Side-chain replacements in a minibinder against lumazine synthase

The starting design is a 90-residue minibinder that lays two helices against 6,7-dimethyl-8-ribityllumazine synthase from Planctomycetota, covering a helical surface and an adjoining loop. All structures here are modelled, so every effect on binding is a prediction rather than a measurement.

Target sequence: MLVGSLKPGDHRVAIVAARFNDLIVDHMLSAAREAWAQLGGDPEKLVVARVPGSFELPVAARKLAEAGDAGGGFAAVVCLGCVIRGETDHYDHVVEQTARGIKDVNVQTGVPCVFGVLTCDTLEQALHRAGVKLGNAGRNAVHVAVEMANLMVSIDANAEL

Starting binder: GFEDYSPEEQQLIRDLASSFEVMLKFIARAYNQGDIKEAKRTAEFGLSLQTDFIDEVMEEDFSPLFHKLMEFLRKAIKKFYNKLIEKFSQ

Structure prediction before any mutation:
């Protein structure tokens, strides 16, 4: 059975965080940084990029997923954002295109790209999901990223046999 | 000390503190924009959110030490928000 661990090891992980609904997204980002540290991750191997809104998450995530140089690439990318229905006339379009764009990064690059975008009807609903009551999407997204990064390594190692 | 709590209890304490910090930032933003009515409403929501969190946690089988902390924090949080709401009602 091939299973990814929750140990960051030497992985570099990127987080792309939207500024729109910044108090919610900043809370998610803080929880993500905390989760990375709690898993034993090297703070210098967690790279954070900011974008204006959730619609810009896929292009930045794609560029990070394709990044590779003498320092090595990213083993996973986490996308953090928050879209609240009452705050945009184009809610369904933004949510659909953001989710599709992030899915495309996964399939086209083979680098895990985690959808940590809250889609909510109200601010109160978003606060529950980002924080205390419903778990923290930012923390969960980092856990998924680390597990998937390790799973991809395990799959590659198994294929080389 | 903090280390006397289980890892799950420690995470809940951090989550409550972080939630409190976020609520204060929302209240401060509304207040600094001159929207006292919104600041009051946000404080009322913060009171409900955080006391509901504590009440749900108190239904779980956590340590007596942790339950004592949660009871203390519930009282302190309620006192804090009620003073803010009263101030914003003037």
């Amino acid at each position: 059975m091939l299973v990814g661990s929750l140990k960051p090891g030497d992985h570099r992980v990127a987080i792309v965080a939207a500024r729109f609904n910044d108090l919610i997204v900043d809370h998610m980002l803080s929880a993500a940084r905390e989760a990375w540290a709690q898993l034993g991750g090297d703070p210098e191997k967690l790279v954070v990029a900011r974008v204006p809104g959730s619609f810009e998450l896929p292009v930045a995530a794609r560029k990070l997923a394709e990044a590779g140089d003498a320092g090595g690439g990213f083993a996973a990318v986490v996308c953090l954002g928050c879209v609240i229905r009452g705050e945009t006339d184009h809610y369904d379009h933004v949510v659909e295109q953001t989710a599709r764009g992030i899915k495309d990064v996964n399939v086209q690059t083979g680098v895990p790209c985690v959808f940590g975008v809250l889609t909510c009807d109200t601010l109160e609903q978003a606060l529950h999901r980002a924080g205390v009551k419903l778990g923290n999407a930012g923390r969960n997204a980092v856990h998924v990223a680390v597990e998937m990064a390790n799973l991809m390594v395990s799959i590659d190692a198994n294929a080389e046999l | 000390g903090f280390e006397d709590y289980s890892p799950e209890e420690q995470q809940l304490i951090r989550d409550l503190a972080s939630s409190f910090e976020v609520m204060l930032k929302f209240i401060a933003r509304a207040y600094n924009q001159g929207d006292i009515k919104e600041a009051k409403r946000t404080a009322e929501f913060g009171l409900s959110l955080q006391t509901d969190f504590i009440d749900e946690v108190m239904e779980e089988d956590f340590s007596p030490l942790f339950h004592k902390l949660m009871e203390f924090l519930r009282k302190a949080i309620k006192k804090f928000y009620n003073k803010l709401i009263e101030k914003f009602s003037q």

On the binder's first helix, Q11, R14, D15 and R29 make polar contacts, while V22, M23 and F26 pack against the target between them. The second helix contributes F45 and F53. Target residues are always labelled as such, and all others are the binder's. Each design is compared with its parent, the best design so far.

Carrying F26V, the binder is predicted to bind better than the start. The phenylalanine touches target L23, I24 and L123, whereas valine reaches only the first of these. In exchange, L49 meets target V132 and F53 meets target K133, so removing the ring may let the second helix settle against the loop. F26V is carried forward.

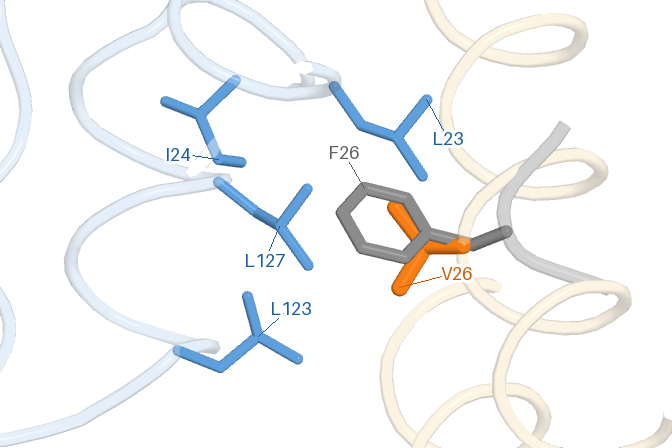
F26V beside target L23, I24, L123 and L127, with the old side chain gray, the new one orange and target residues blue. Each close-up shows one of several predicted models, with close polar atoms joined by dashes; the text goes by what most predictions agree on, which may be fewer bonds.

The V26L plus E56V design is expected to bind far more weakly than the parent. In the parent, V26 rests on target L23 and E56 forms a salt bridge with target K133. The variant cannot be placed reliably on the target, so its contacts offer no explanation and neither replacement can be singled out.

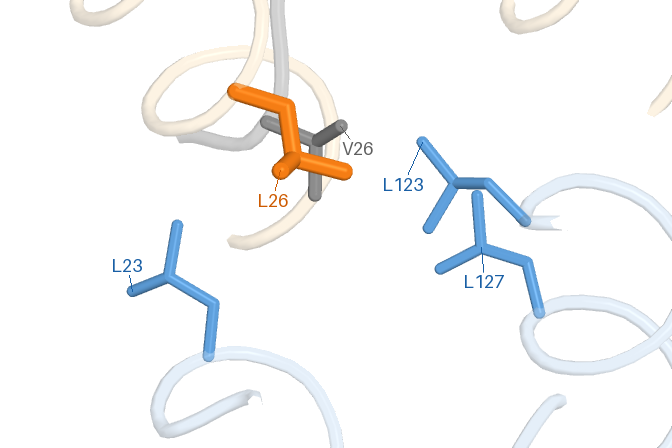
V26L with target L23, L123 and L127.

In predicted binding, the S19G design is greatly improved. Serine, on the first helix, touches target V132 and hydrogen bonds to its backbone, while glycine only grazes target H27 and V132. R41 loses its salt bridge to target E124 and F45 leaves target L127, but Q50 and D52 now reach target V132 and K133, respectively. Room for the loop seems to be worth more than the hydrogen bond. This becomes the parent.

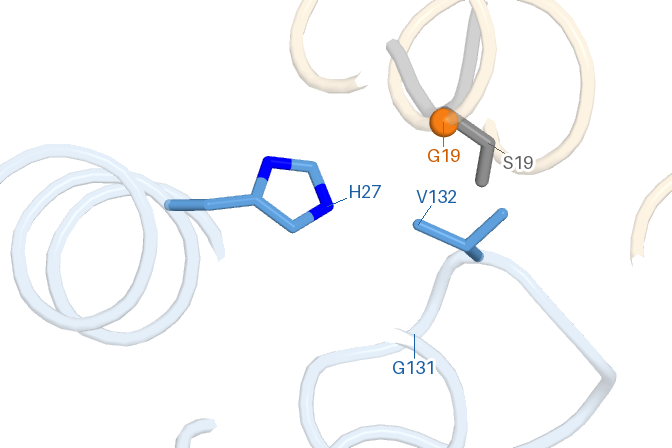
S19G with target H27, G131 and V132.

Q11H is predicted to reduce affinity sharply. Glutamine hydrogen bonds to target E34 and Q38, whereas histidine lies against target R139, and the salt bridge from R14 to target E34 also disappears. The rigid ring probably cannot reproduce the reach and geometry of the amide.

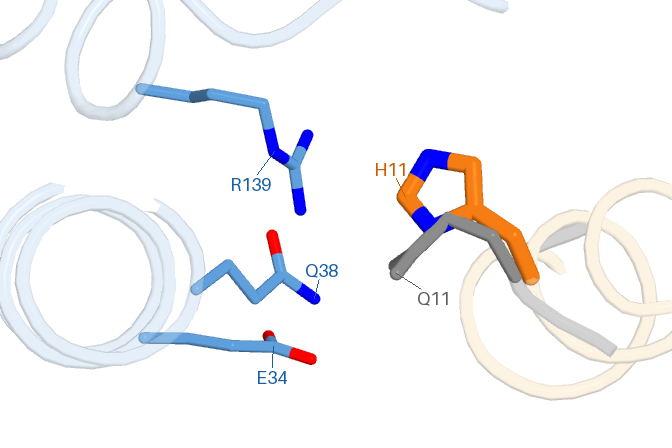
Q11H with target E34, Q38 and R139.

With S18G and F45I together, the binder is expected to bind better than the parent. Position 18 hardly meets target H27 either way. At 45, phenylalanine touches only target E124, and isoleucine adds target L123. That extra hydrophobic contact is a plausible cause, though the two replacements are not separated. Both are kept.

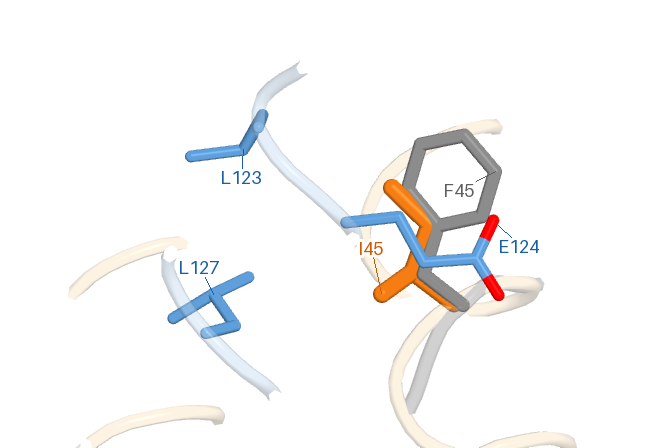
F45I with target L123, E124 and L127.

The G19L design is predicted to show much weaker binding than the parent. Leucine makes little contact itself, and although F53 gains target V132, M23 and L49 both lose it, with L49 also leaving target E124. Since glycine also outperforms serine, a side chain here probably disturbs the seating of the loop.

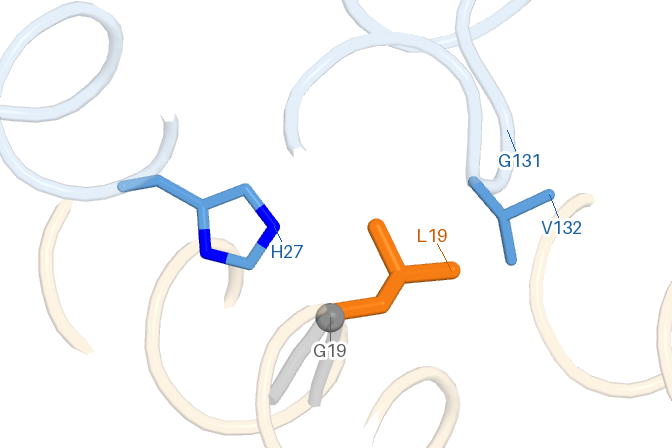
G19L with target H27, G131 and V132.

Modelled binding is badly impaired by M23Y. Methionine lies across target L127 and V132. Tyrosine keeps the former and hydrogen bonds to its backbone, but gives up the latter, and L49 comes away from target E124 and V132. The new bond apparently cannot pay for fitting a bulky ring here.

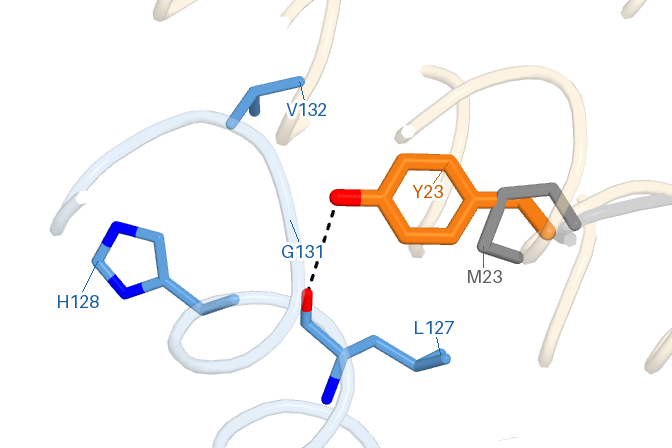
M23Y with target L127, H128, G131 and V132.

The pair M23I and V57I is computed to reduce affinity. I23 retains target L127 and V132, but I57 lacks valine's steady contact with target L134, and D52 loses its salt bridge to target K133. The visible losses are on the second helix, yet either replacement could be responsible.

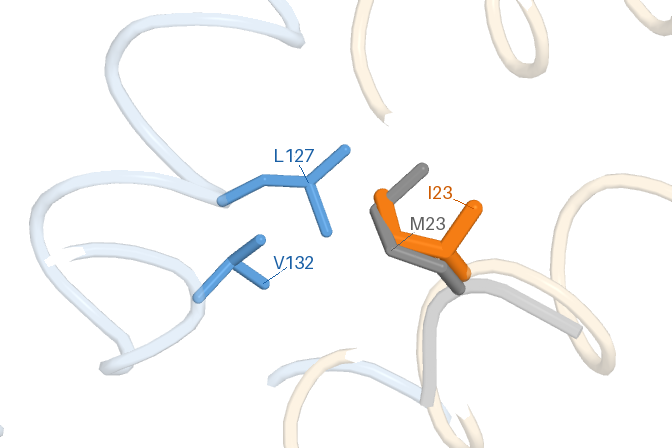
M23I with target L127 and V132.

Carrying Q11M and V22R, the binder is predicted to bind far worse than the parent. Methionine removes the amide that bonds to target E34 and Q38, and arginine puts a long, charged chain where valine meets target H27. No dependable binding arrangement emerges, so the cause remains open.

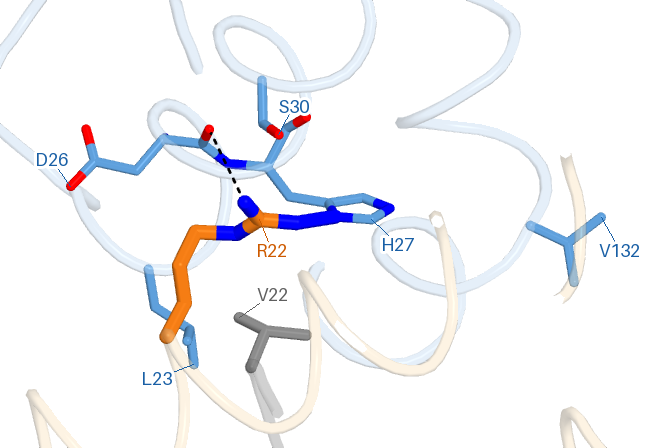
V22R with target L23, D26, H27, S30 and V132.

The L49V design is expected to show much weaker binding. From the second helix, leucine touches target E124, L127, H128, V132 and K133. Valine misses target L127, and D52 loses both its packing and its salt bridge with target K133. Valine seems too short to span the gap between the target's helix and loop.

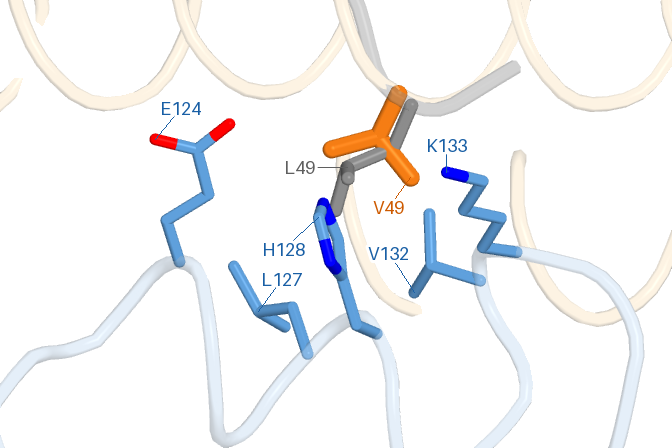
L49V with target E124, L127, H128, V132 and K133.

In predicted binding, the L49F plus F53Y design is severely impaired. F49 keeps all of leucine's partners, and Y53 stays on target K133 and L134. Only the contact of Q50 with target V132 goes. Crowding is possible, but the contacts do not explain so large a drop.

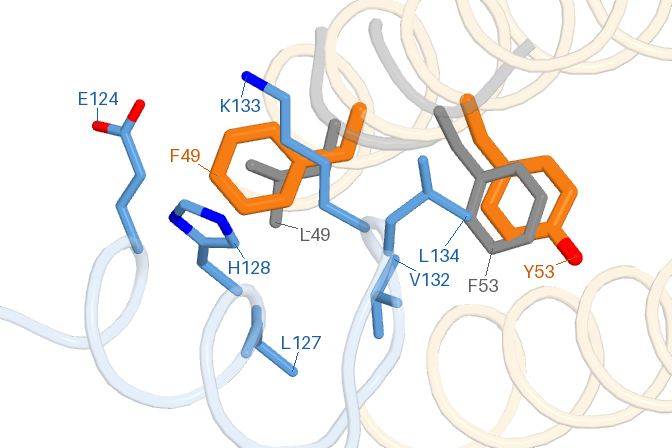
L49F and F53Y with target E124, L127, H128, V132, K133 and L134.

Q11M with L49D is modelled as strongly affinity-reducing. M11 trades the hydrogen bonds to target E34 and Q38 for contact with target R139. D49 still touches target V132 and K133, but loses leucine's other packing and brings a negative charge near target E124. Both changes look unfavorable, and their shares are unknown.

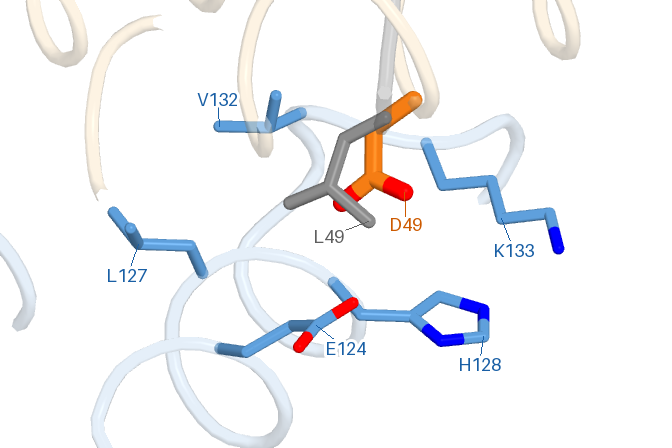
L49D with target E124, L127, H128, V132 and K133.

Carrying E56W, the binder is predicted to bind about as well as the parent. Tryptophan keeps the contact with target L134 and forfeits the salt bridge to target K133. That bridge may be dispensable, or the larger nonpolar surface may compensate. The parent keeps E56.

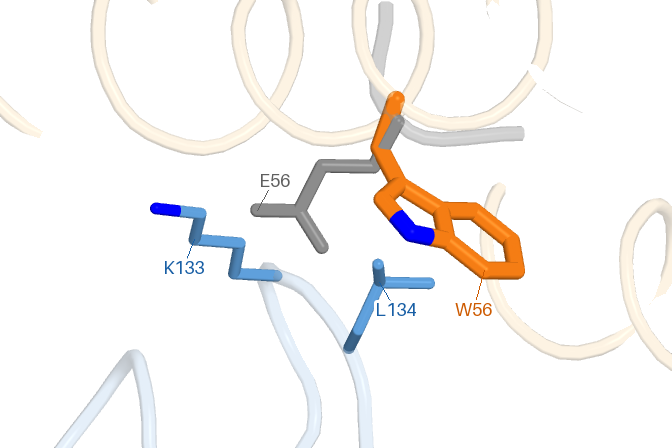
E56W with target K133 and L134.

The R29W design is expected to bind more weakly than the parent. Both side chains lean on target L23 from the first helix, but only arginine pairs with target D22, which suggests that this salt bridge contributes.

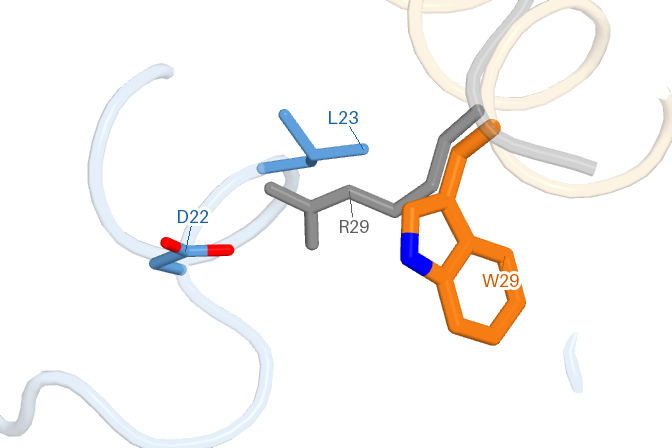
R29W with target D22 and L23.

In computed binding, the L49M design is impaired. Methionine preserves leucine's contacts except the one with target K133, and Q50 slips off target V132. The penalty is milder than with valine, perhaps because methionine still reaches target L127.

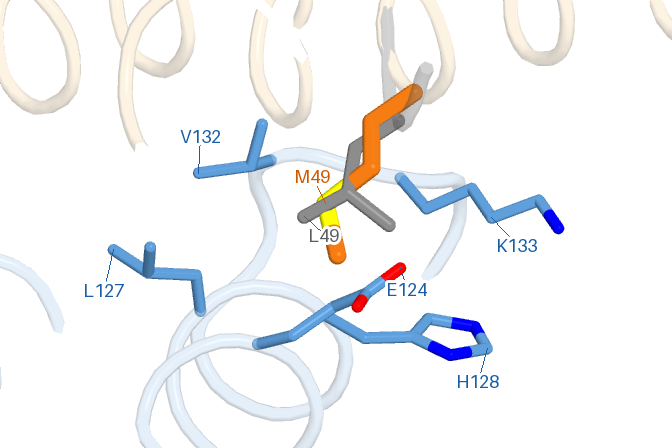
L49M with target E124, L127, H128, V132 and K133.

R14N is predicted to be roughly affinity-neutral. Arginine forms a salt bridge with target E34, while the shorter asparagine has no lasting target contact. The bridge therefore seems to add little, which suggests that the Q11H penalty comes mainly from position 11 itself. R14 stays.

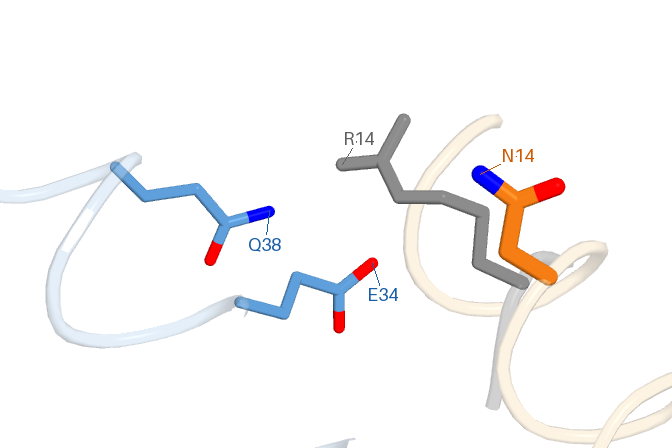
R14N with target E34 and Q38.

The best design overall carries S18G, S19G, F26V and F45I. It has a confidently modelled interface and is predicted to bind far better than the start.

Final binder: GFEDYSPEEQQLIRDLAGGFEVMLKVIARAYNQGDIKEAKRTAEIGLSLQTDFIDEVMEEDFSPLFHKLMEFLRKAIKKFYNKLIEKFSQ

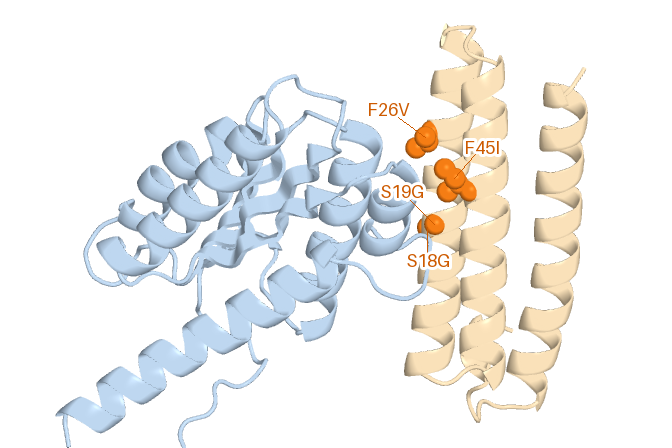
The final complex, with the target pale blue, the binder pale orange and the side chains that differ from the start as orange spheres.

Against this target, the predictions favor a first helix with small residues in the middle: glycine at 19, beside the loop around target V132, and valine rather than phenylalanine at 26. They favor flexible methionine at 23 and, on the second helix, leucine at 49 to bridge target L127 and the loop. Glycine at 18 and isoleucine at 45 are supported as a pair. The polar groups most worth keeping are Q11, facing target E34 and Q38, and R29, facing target D22, while positions 14 and 56 each tolerate a replacement that removes a salt bridge.

The models argue against bulk at 19, tyrosine at 23, histidine at 11 and tryptophan at 29. They also discourage changing L49, where even valine or methionine costs predicted affinity.